# Fitting a minibinder to a LacI/GalR-like sensor domain

This site posed a problem of mixed chemistry: exposed hydrophobic side chains lay among charged residues and loop backbone, so a binder had to cover the greasy parts without stranding polar groups. The target was a Streptomycetaceae transcriptional regulator containing a LacI/GalR-like sensor domain. All structures and binding effects here were computed, and none was tested experimentally.

Target sequence: MLVPTVGGYFDEVIAGARAAAATAGARLVLGIAAYEARDDRAQVDRLLESGVDGLLLTPNWQPGDPPHHPGDHHWLAELPVPAVLVERKADPGSRAAELDAVGSDHRHGVLLALRHLAELGHRSVLLAARADTWTAHQVRTGYAEAAPLLGLDARPAIDMHRPGAPLTGSDPDWVAQQIAEATAQGVRAVLVHNDQDAIQLPPLLRTRGLRVPEDVALISYDDVFAALAAPPLTAVAPPKKAVGATALEILLRRLDGGSALPAHHVELLPTLKVRTSCGGDGTA

Starting binder, with 67 residues and three helices: SDDFKLDDSITLEMALNFAKSQLKAAKKVPEFRELAKEAMEIIKDIKTAEELVKYMKKYFKRVGKLM

This is the structural model for those sequences.
């Protein structure tokens, strides 16, 4: 199994895949690509040299629509063993789009968050998001789709990086300032992708005289540590373990069924974990 | 929070990344600065994710009393 990193979101995906592998009597070998596309290829080559029968892959793809780097997809179509894409969807018309794929429906996850805030009476909701990941692109697309569907005022997303800084950067203090400026204009709700950045915002907003949820309703994304934060964060919860388990099960079916088996494209729906950071339904 | 439960998939590295991010932000808040400095020193000696999460729960209860 190839993942972009450990010590974060993908550890639950790995755990789900390991649990399914243990149930099936299969052995899982892990590779780590460190969020660089050329490291993806080198790690897959090492996994193939170890004699694996199949691959679970989360490629480090560049954000964009359409694909900016066709080479990032080309080698996936030429693998000598079956592969399942995990938490990644190949671009339509690419040969990698013909692989089995399992992931979270992040667009639905955004809809859940925005709908909850709309039901609480918000007319406008901020998005603060990463600019450097595939998932962040899905969250941004989901926001653009869900806001008009719910009759919310769409706004330009707040980037996690400061203007002129690297796209891979994160400046939560800058993001807190952008939220504070929008709150002065009457916008009192924000969706933040992801948890790692969102957990930093309540104390930084407090330095600007703003309290969560009393002055700003905040929803985070991923639900890794959102419950532990102060205040505990309402979070979109992707079904991370179920994604990993389903990906392994689909790989095992591909190994048994071969090329005659139709390709699977499976999206598992996130849930919303309501806590105290969004103001609740008025009963909290 | 009281509803946080440590899962087997949560590693020491995950918990350390979370704790360091929180404490870095908390150092910018005058009311939390000394508590966050203390916590940063204590987490250096913690060897398991379980111990770190237990400590961070206590830390957040103390922060909640200052809020």
């Amino acid at each position: 199994m190839l993942v972009p990193t450990v010590g974060g979101y993908f550890d639950e995906v790995i755990a789900g895949a390991r649990a399914a592998a243990a149930t099936a009597g299969a052995r899982l070998v892990l590779g780590i690509a460190a969020y660089e596309a050329r490291d993806d290829r080198a790690q897959v080559d090492r996994l193939l040299e170890s004699g694996v029968d199949g691959l679970l892959l989360t490629p480090n793809w560049q954000p964009g629509d359409p694909p900016h780097h066709p080479g990032d997809h080309h080698w996936l179509a030429e693998l000598p063993v079956p592969a399942v894409l995990v938490e990644r969807k190949a671009d339509p018309g690419s040969r990698a789009a013909e692989l089995d794929a399992v992931g979270s429906d992040h667009r639905h996850g955004v809809l859940l968050a925005l709908r909850h805030l709309a039901e609480l009476g918000h007319r406008s909701v901020l998005l603060a998001a990463r600019a450097d990941t595939w998932t962040a692109h899905q969250v941004r697309t989901g926001y653009a789709e869900a806001a008009p569907l719910l009759g919310l005022d769409a706004r330009p997303a707040i980037d996690m990086h400061r203007p002129g800084a690297p796209l891979t950067g994160s400046d939560p203090d800058w993001v807190a300032q952008q939220i504070a400026e929008a709150t002065a204009q009457g916008v009192r709700a924000v969706l933040v992708h992801n948890d790692q950045d969102a957990i930093q915002l309540p104390p930084l907003l407090r330095t600007r005289g703003l309290r969560v949820p009393e002055d700003v309703a905040l929803i985070s994304y991923d639900d890794v540590f959102a419950a532990l934060a102060a205040p505990p964060l309402t979070a979109v919860a992707p079904p991370k373990k179920a994604v990993g388990a389903t990906a392994l099960e689909i790989l095992l079916r591909r190994l048994d069924g071969g090329s005659a088996l139709p390709a699977h494209h499976v999206e598992l729906l996130p849930t919303l974990k309501v806590r105290t950071s969004c103001g609740g339904d008025g009963t909290a | 929070s009281d509803d946080f439960k440590l899962d087997d998939s949560i590693t020491l590295e995950m918990a350390l990344n979370f704790a360091k991010s929180q404490l870095k932000a908390a150092k910018k808040v005058p009311e939390f600065r000394e508590l966050a400095k203390e916590a940063m020193e204590i987490i250096k000696d913690i060897k398991t994710a379980e111990e770190l999460v237990k400590y961070m729960k206590k830390y957040f209860k103390r922060v909640g009393k200052l809020m």

Each candidate was made from the best design so far, the parent, and compared with it. Residues belong to the binder unless identified as the target's.

## E13->H and K57->F

E13 in helix 1 grazed target V6 and G7, while K57 in helix 3 lay against target L228. In terms of predicted binding, this pair was a large step backward. No reliable pose emerged, leaving the cause unclear.

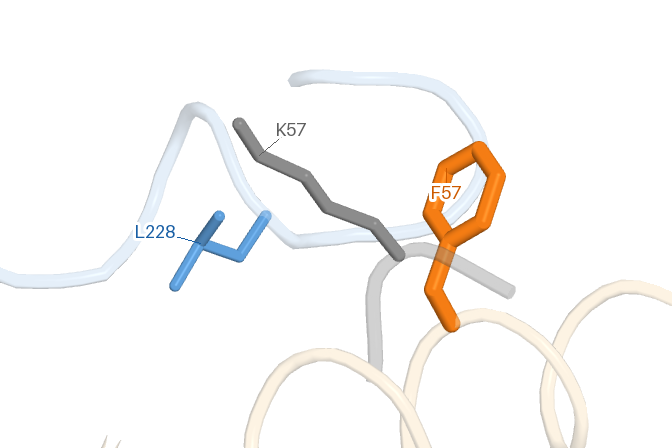
K57->F beside target L228, with the old side chain gray, the new one orange and the target blue. Throughout, dashed lines are the polar contacts of just the one model drawn; the description keeps to bonds found in a majority of the models.

## M14->N and G64->M

M14 in helix 1 touched target G7, G8, D11 and F225; G64 in helix 3 had no steady partner. We'd expect this variant to bind more strongly, and it became the parent.

The binder shifted, N14 kept target G7 and F225, and M56 replaced K57 against target L228. A short amide may have suited the target's glycine loop, and methionine may have steadied helix 3, though M64 made no steady contact. Neither mutation was tested alone.

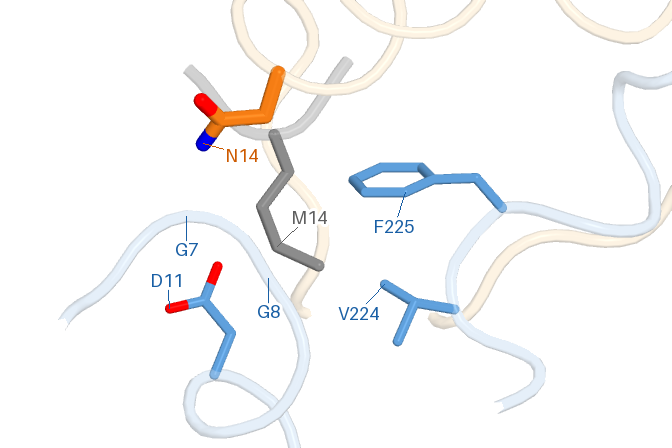
M14->N near target G7, G8, D11 and F225.

## Q22->Y and V29->H

Q22 in helix 1 contacted target I199, A229 and A230, hydrogen-bonding to the last one's backbone. V29, in the following loop, met target P203 and R206. The variant was predicted to bind less strongly.

Y22 touched target I199 and P203, and H29 target R206 and T207. Losing the backbone bond may have contributed.

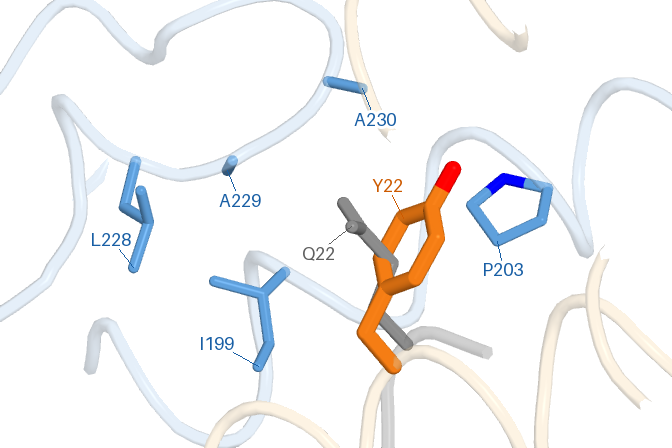
Q22->Y among target I199, P203 and A230.

## F4->L and Q22->W

F4 in the N-terminal loop only brushed target A227, while Q22 bridged target I199 and A230. These mutations made modeled binding much weaker.

L4 found no steady partner, and M56 left target L228. W22 bonded to the backbone of target I199 instead of A230, so its bulk perhaps disturbed the local fit.

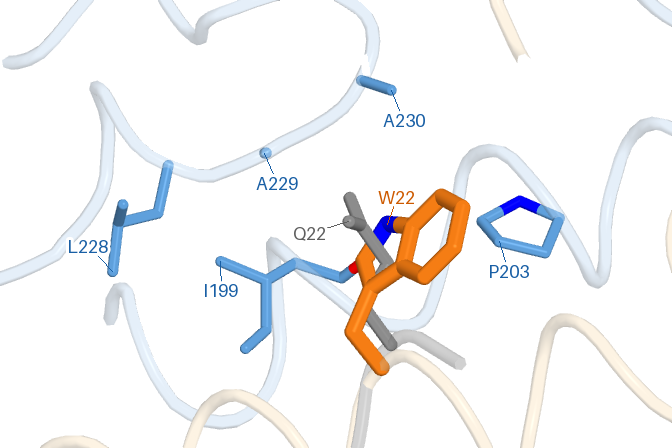
Q22->W among target I199, P203, L228 and A230.

## Q22->R

Here only the glutamine between target I199 and A230 changed. For predicted binding, this was a major setback.

The model settled on no convincing pose. Arginine also donates hydrogen bonds, which suggested that glutamine's size or neutrality mattered too.

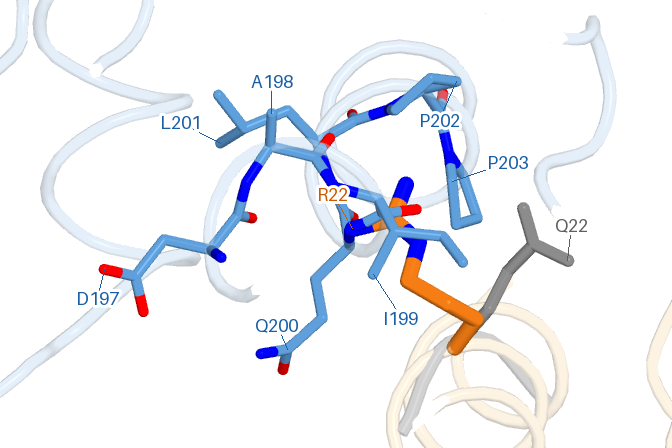
Q22->R overlaid on the parent's pose near target I199, Q200 and P203.

## D7->Y and Y59->F

Loop residue D7 formed a salt bridge with target K241, close to the like charge of target E12. Y59 in helix 3 rested on target A230. We'd expect weaker binding than the parent's.

In a shifted pose, Y7 reached target V6, L30 and I32, but F59 lost steady contact, and F18 and M56 left target L228. The new packing apparently failed to repay those losses.

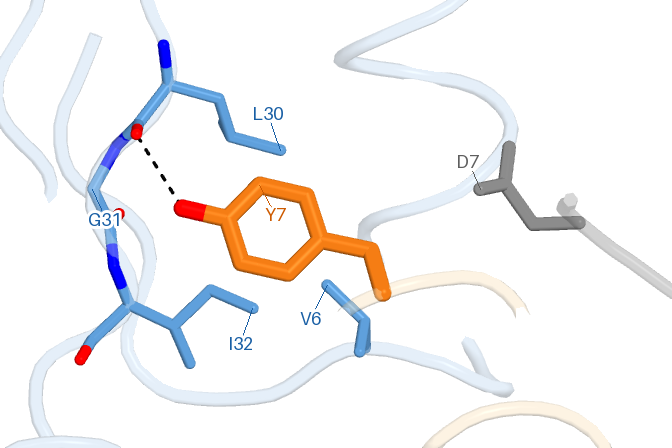
D7->Y near target V6, L30 and I32, with the parent overlaid on the new pose.

## D7->P, I10->L, F32->L and L52->K

D7 paired with target K241, and nearby I10 touched target F225. F32 in helix 2 skimmed target R206, and L52 in helix 3 met target L228. This candidate was predicted to bind far less strongly.

It could not be placed reliably. Removing a salt bridge and putting charge against leucine were both plausible causes.

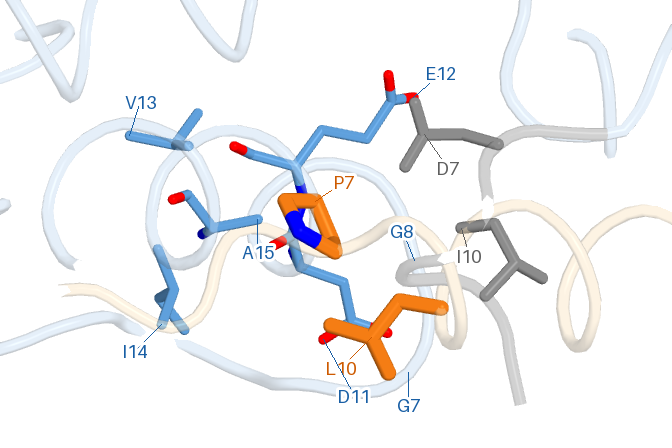
I10->L and D7->P overlaid on the parent's pose near target G7, D11 and E12.

## I10->V and A26->R

I10 leaned on target F225, and A26 in helix 1 just reached target P203. Together, the mutations made computed binding much weaker.

Without a dependable pose, reduced packing from valine and crowding from arginine remained guesses.

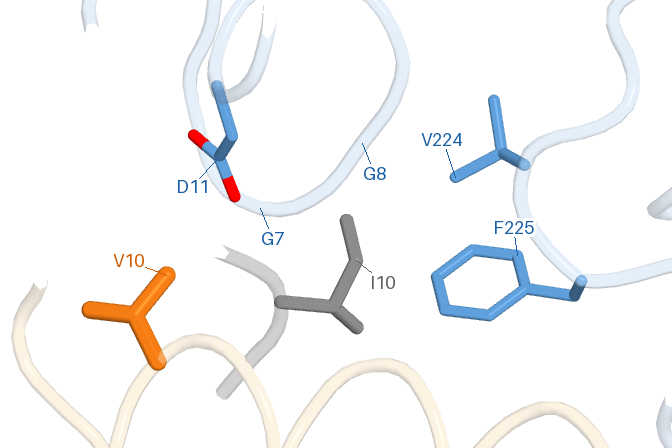
I10->V overlaid on the parent's pose near target V224 and F225.

## E31->D

E31 in helix 2 had no consistent target contact. In predicted binding, shortening it was a large step backward.

D31 grazed target R206, and V53 lost target L228, which hardly explained so large an effect. Aspartate's poorer helix propensity may have mattered.

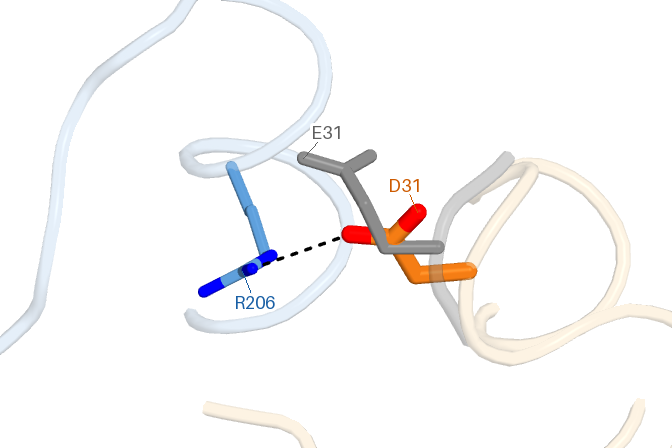
E31->D beside target R206.

## F32->Y

F32 in helix 2 made only glancing contact with target R206. For this variant, we'd expect much stronger binding, and it became the parent.

Y32 hydrogen-bonded to that arginine, while V63 and M67 gained contact with target A230. The added hydroxyl was the only change, and it probably turned a loose contact into an anchor.

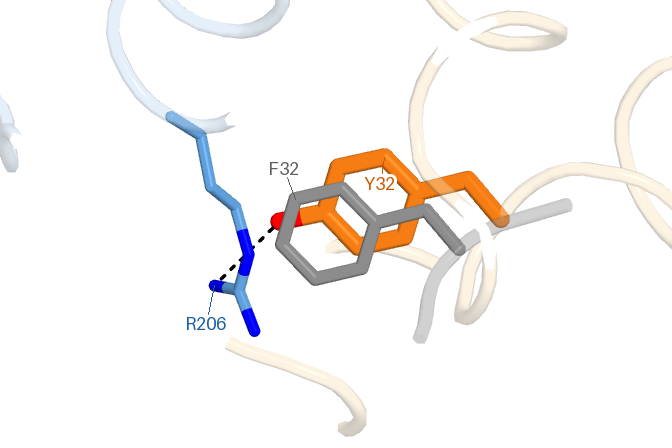
F32->Y beside target R206.

## A25->L and K28->L

In helix 1, A25 nestled against target Q200, P203 and L204, while K28 brushed target D173, L204 and T207. The variant was predicted to bind much less strongly.

L25 lost target L204, L28 had no steady partner, and the binder shifted, pulling F4 off target F225, A227 and L228. Leucine may have been too large at position 25.

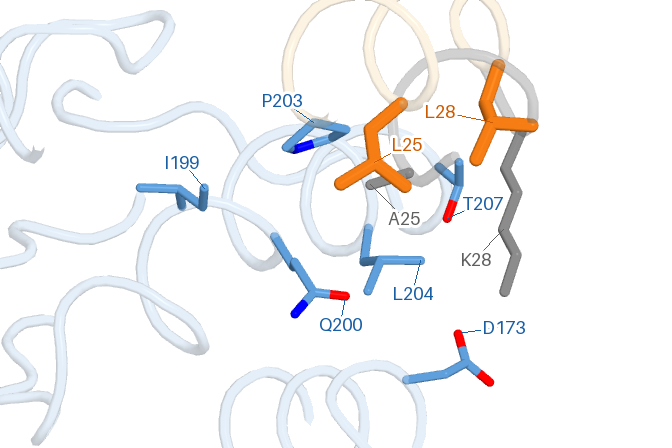
A25->L and K28->L near target Q200, P203, L204 and T207.

## F18->Y

F18 in helix 1 sat against target I199, F225 and L228. The mutation made essentially no difference to predicted binding, so the parent stayed.

Y18 kept those contacts and bonded to the backbone of target L228. That bond perhaps only offset the cost of taking the hydroxyl out of water.

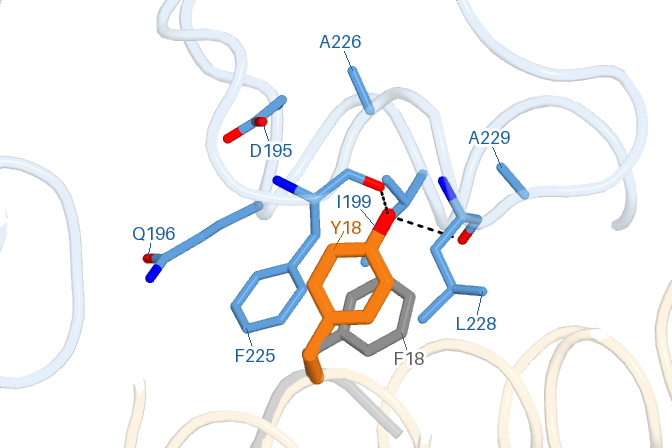
F18->Y among target I199, F225 and L228.

## A26->L and M64->L

A26 lightly touched target P203, and M64 now lay on target A230. For modeled binding, the pair was a large loss.

L26 pressed against target P203 and L64 met target P231, but V63 and M67 left target A230. Despite gains elsewhere, the C-terminal end may have been seated less well.

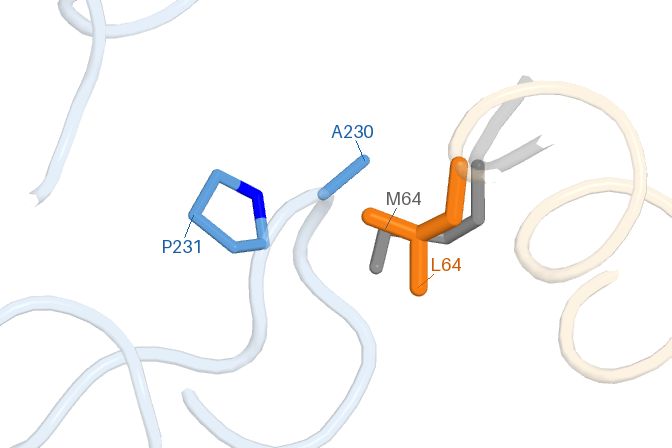
M64->L beside target A230 and P231.

## Q22->V, A25->W, E31->A and M64->W

Q22 touched target I199, A25 the patch around target P203, and M64 target A230; E31 now grazed target R206. We'd expect far weaker binding than the parent's.

No credible pose resulted. Tryptophan in alanine's close-fitting position was one suspect among several.

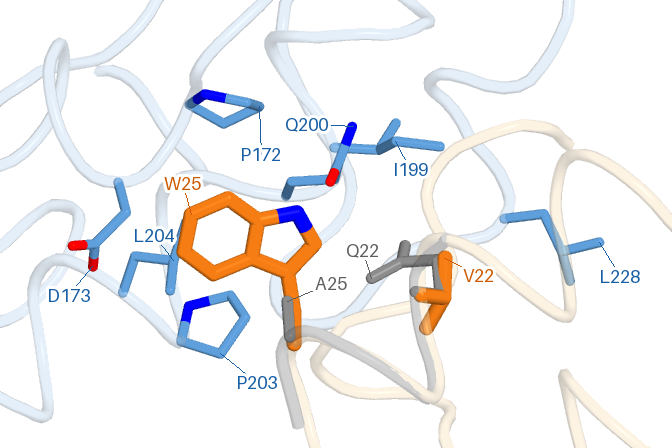
A25->W and Q22->V overlaid on the parent's pose near target I199, P203 and L204.

## F4->Y and D7->N

F4 covered target F225, A227 and L228, and D7 still paired with target K241. This candidate was predicted to bind much less strongly.

Y4 moved to target R18, and N7 held no steady contact. The loop had likely lost both a hydrophobic and an ionic hold.

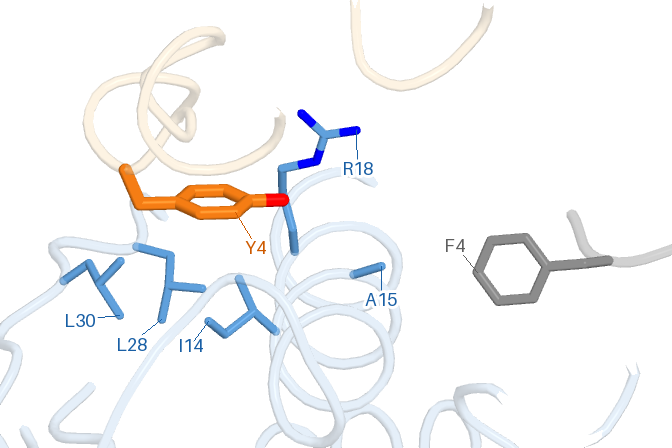
F4->Y near target R18, with the parent overlaid on the new pose.

## F4->V, K28->E, E31->N and Y32->I

F4 lay on the patch around target F225, and K28 skimmed target D173, L204 and T207. E31 brushed target R206, to which Y32 was bonded. These mutations made expected binding far weaker.

The pose was unresolved. Losing the tyrosine hydroxyl plausibly contributed, though its share could not be separated.

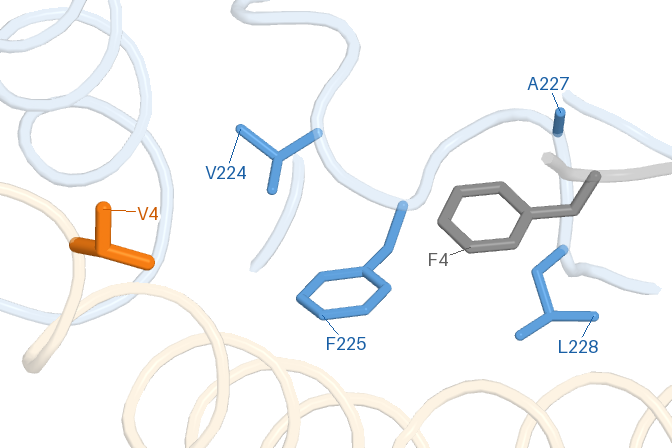
F4->V overlaid on the parent's pose near target F225, A227 and L228.

## D8->E, F18->Y, F60->W and M67->Q

Loop residue D8 had no steady partner, and F18 touched target I199, F225 and L228. F60 in helix 3 spanned target L228 to A230, and terminal M67 met target A230. In terms of predicted binding, the set was an improvement and was kept.

The pose shifted. E8 grazed target E12 and K241, Y18 hydrogen-bonded to target Q196, W60 covered target A230, P231 and P232, and Q67 reached target R211. F4 moved onto target P232 and R275. Tryptophan often packs well against proline, which may have helped, but no single mutation could take the credit; F18->Y alone had been neutral.

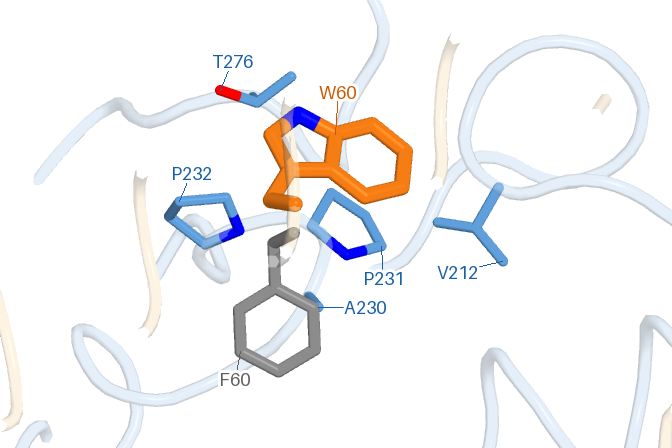
F60->W near target A230, P231 and P232, with the parent overlaid on the new pose.

## The resulting design and what the target favored

The best design carried D8->E, M14->N, F18->Y, F32->Y, F60->W, G64->M and M67->Q, and was predicted to bind far more strongly than the start.

Final sequence: SDDFKLDESITLENALNYAKSQLKAAKKVPEYRELAKEAMEIIKDIKTAEELVKYMKKYWKRVMKLQ

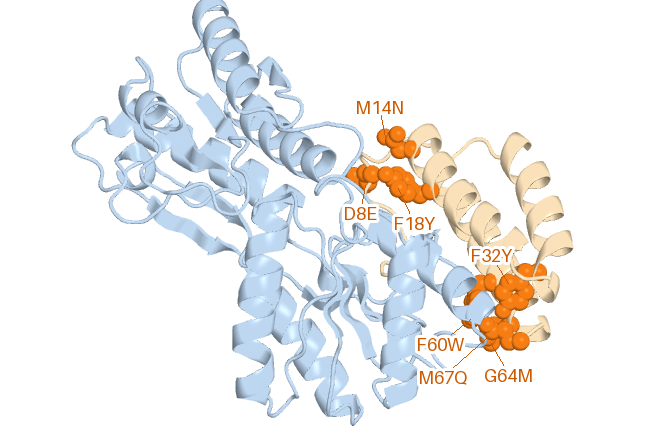
The final complex, with the target pale blue, the binder pale orange and side chains that differ from the start as orange spheres.

The predictions favored hydrophobic cover for the center of the site: I10 and an aromatic residue at 18 on target F225, with L52, V53 and M56 on target L228. Aromatics at 59 and 60 covered the loop around target A230, and F4 packed nearby.

Around that center, they favored well-placed polar groups. The clearest case was Y32 bonding to target R206. The amides of N14 and Q22 reached target backbone, and acidic D7 paired with a target lysine, K240 in the final model.

The predictions argued against arginine at 22 and aspartate at 31, each tested alone. With less certainty, because the mutations came in groups, they also disfavored other replacements of Q22, bulky residues at 25 and 26 facing target P203, and changes to F4, D7 or I10.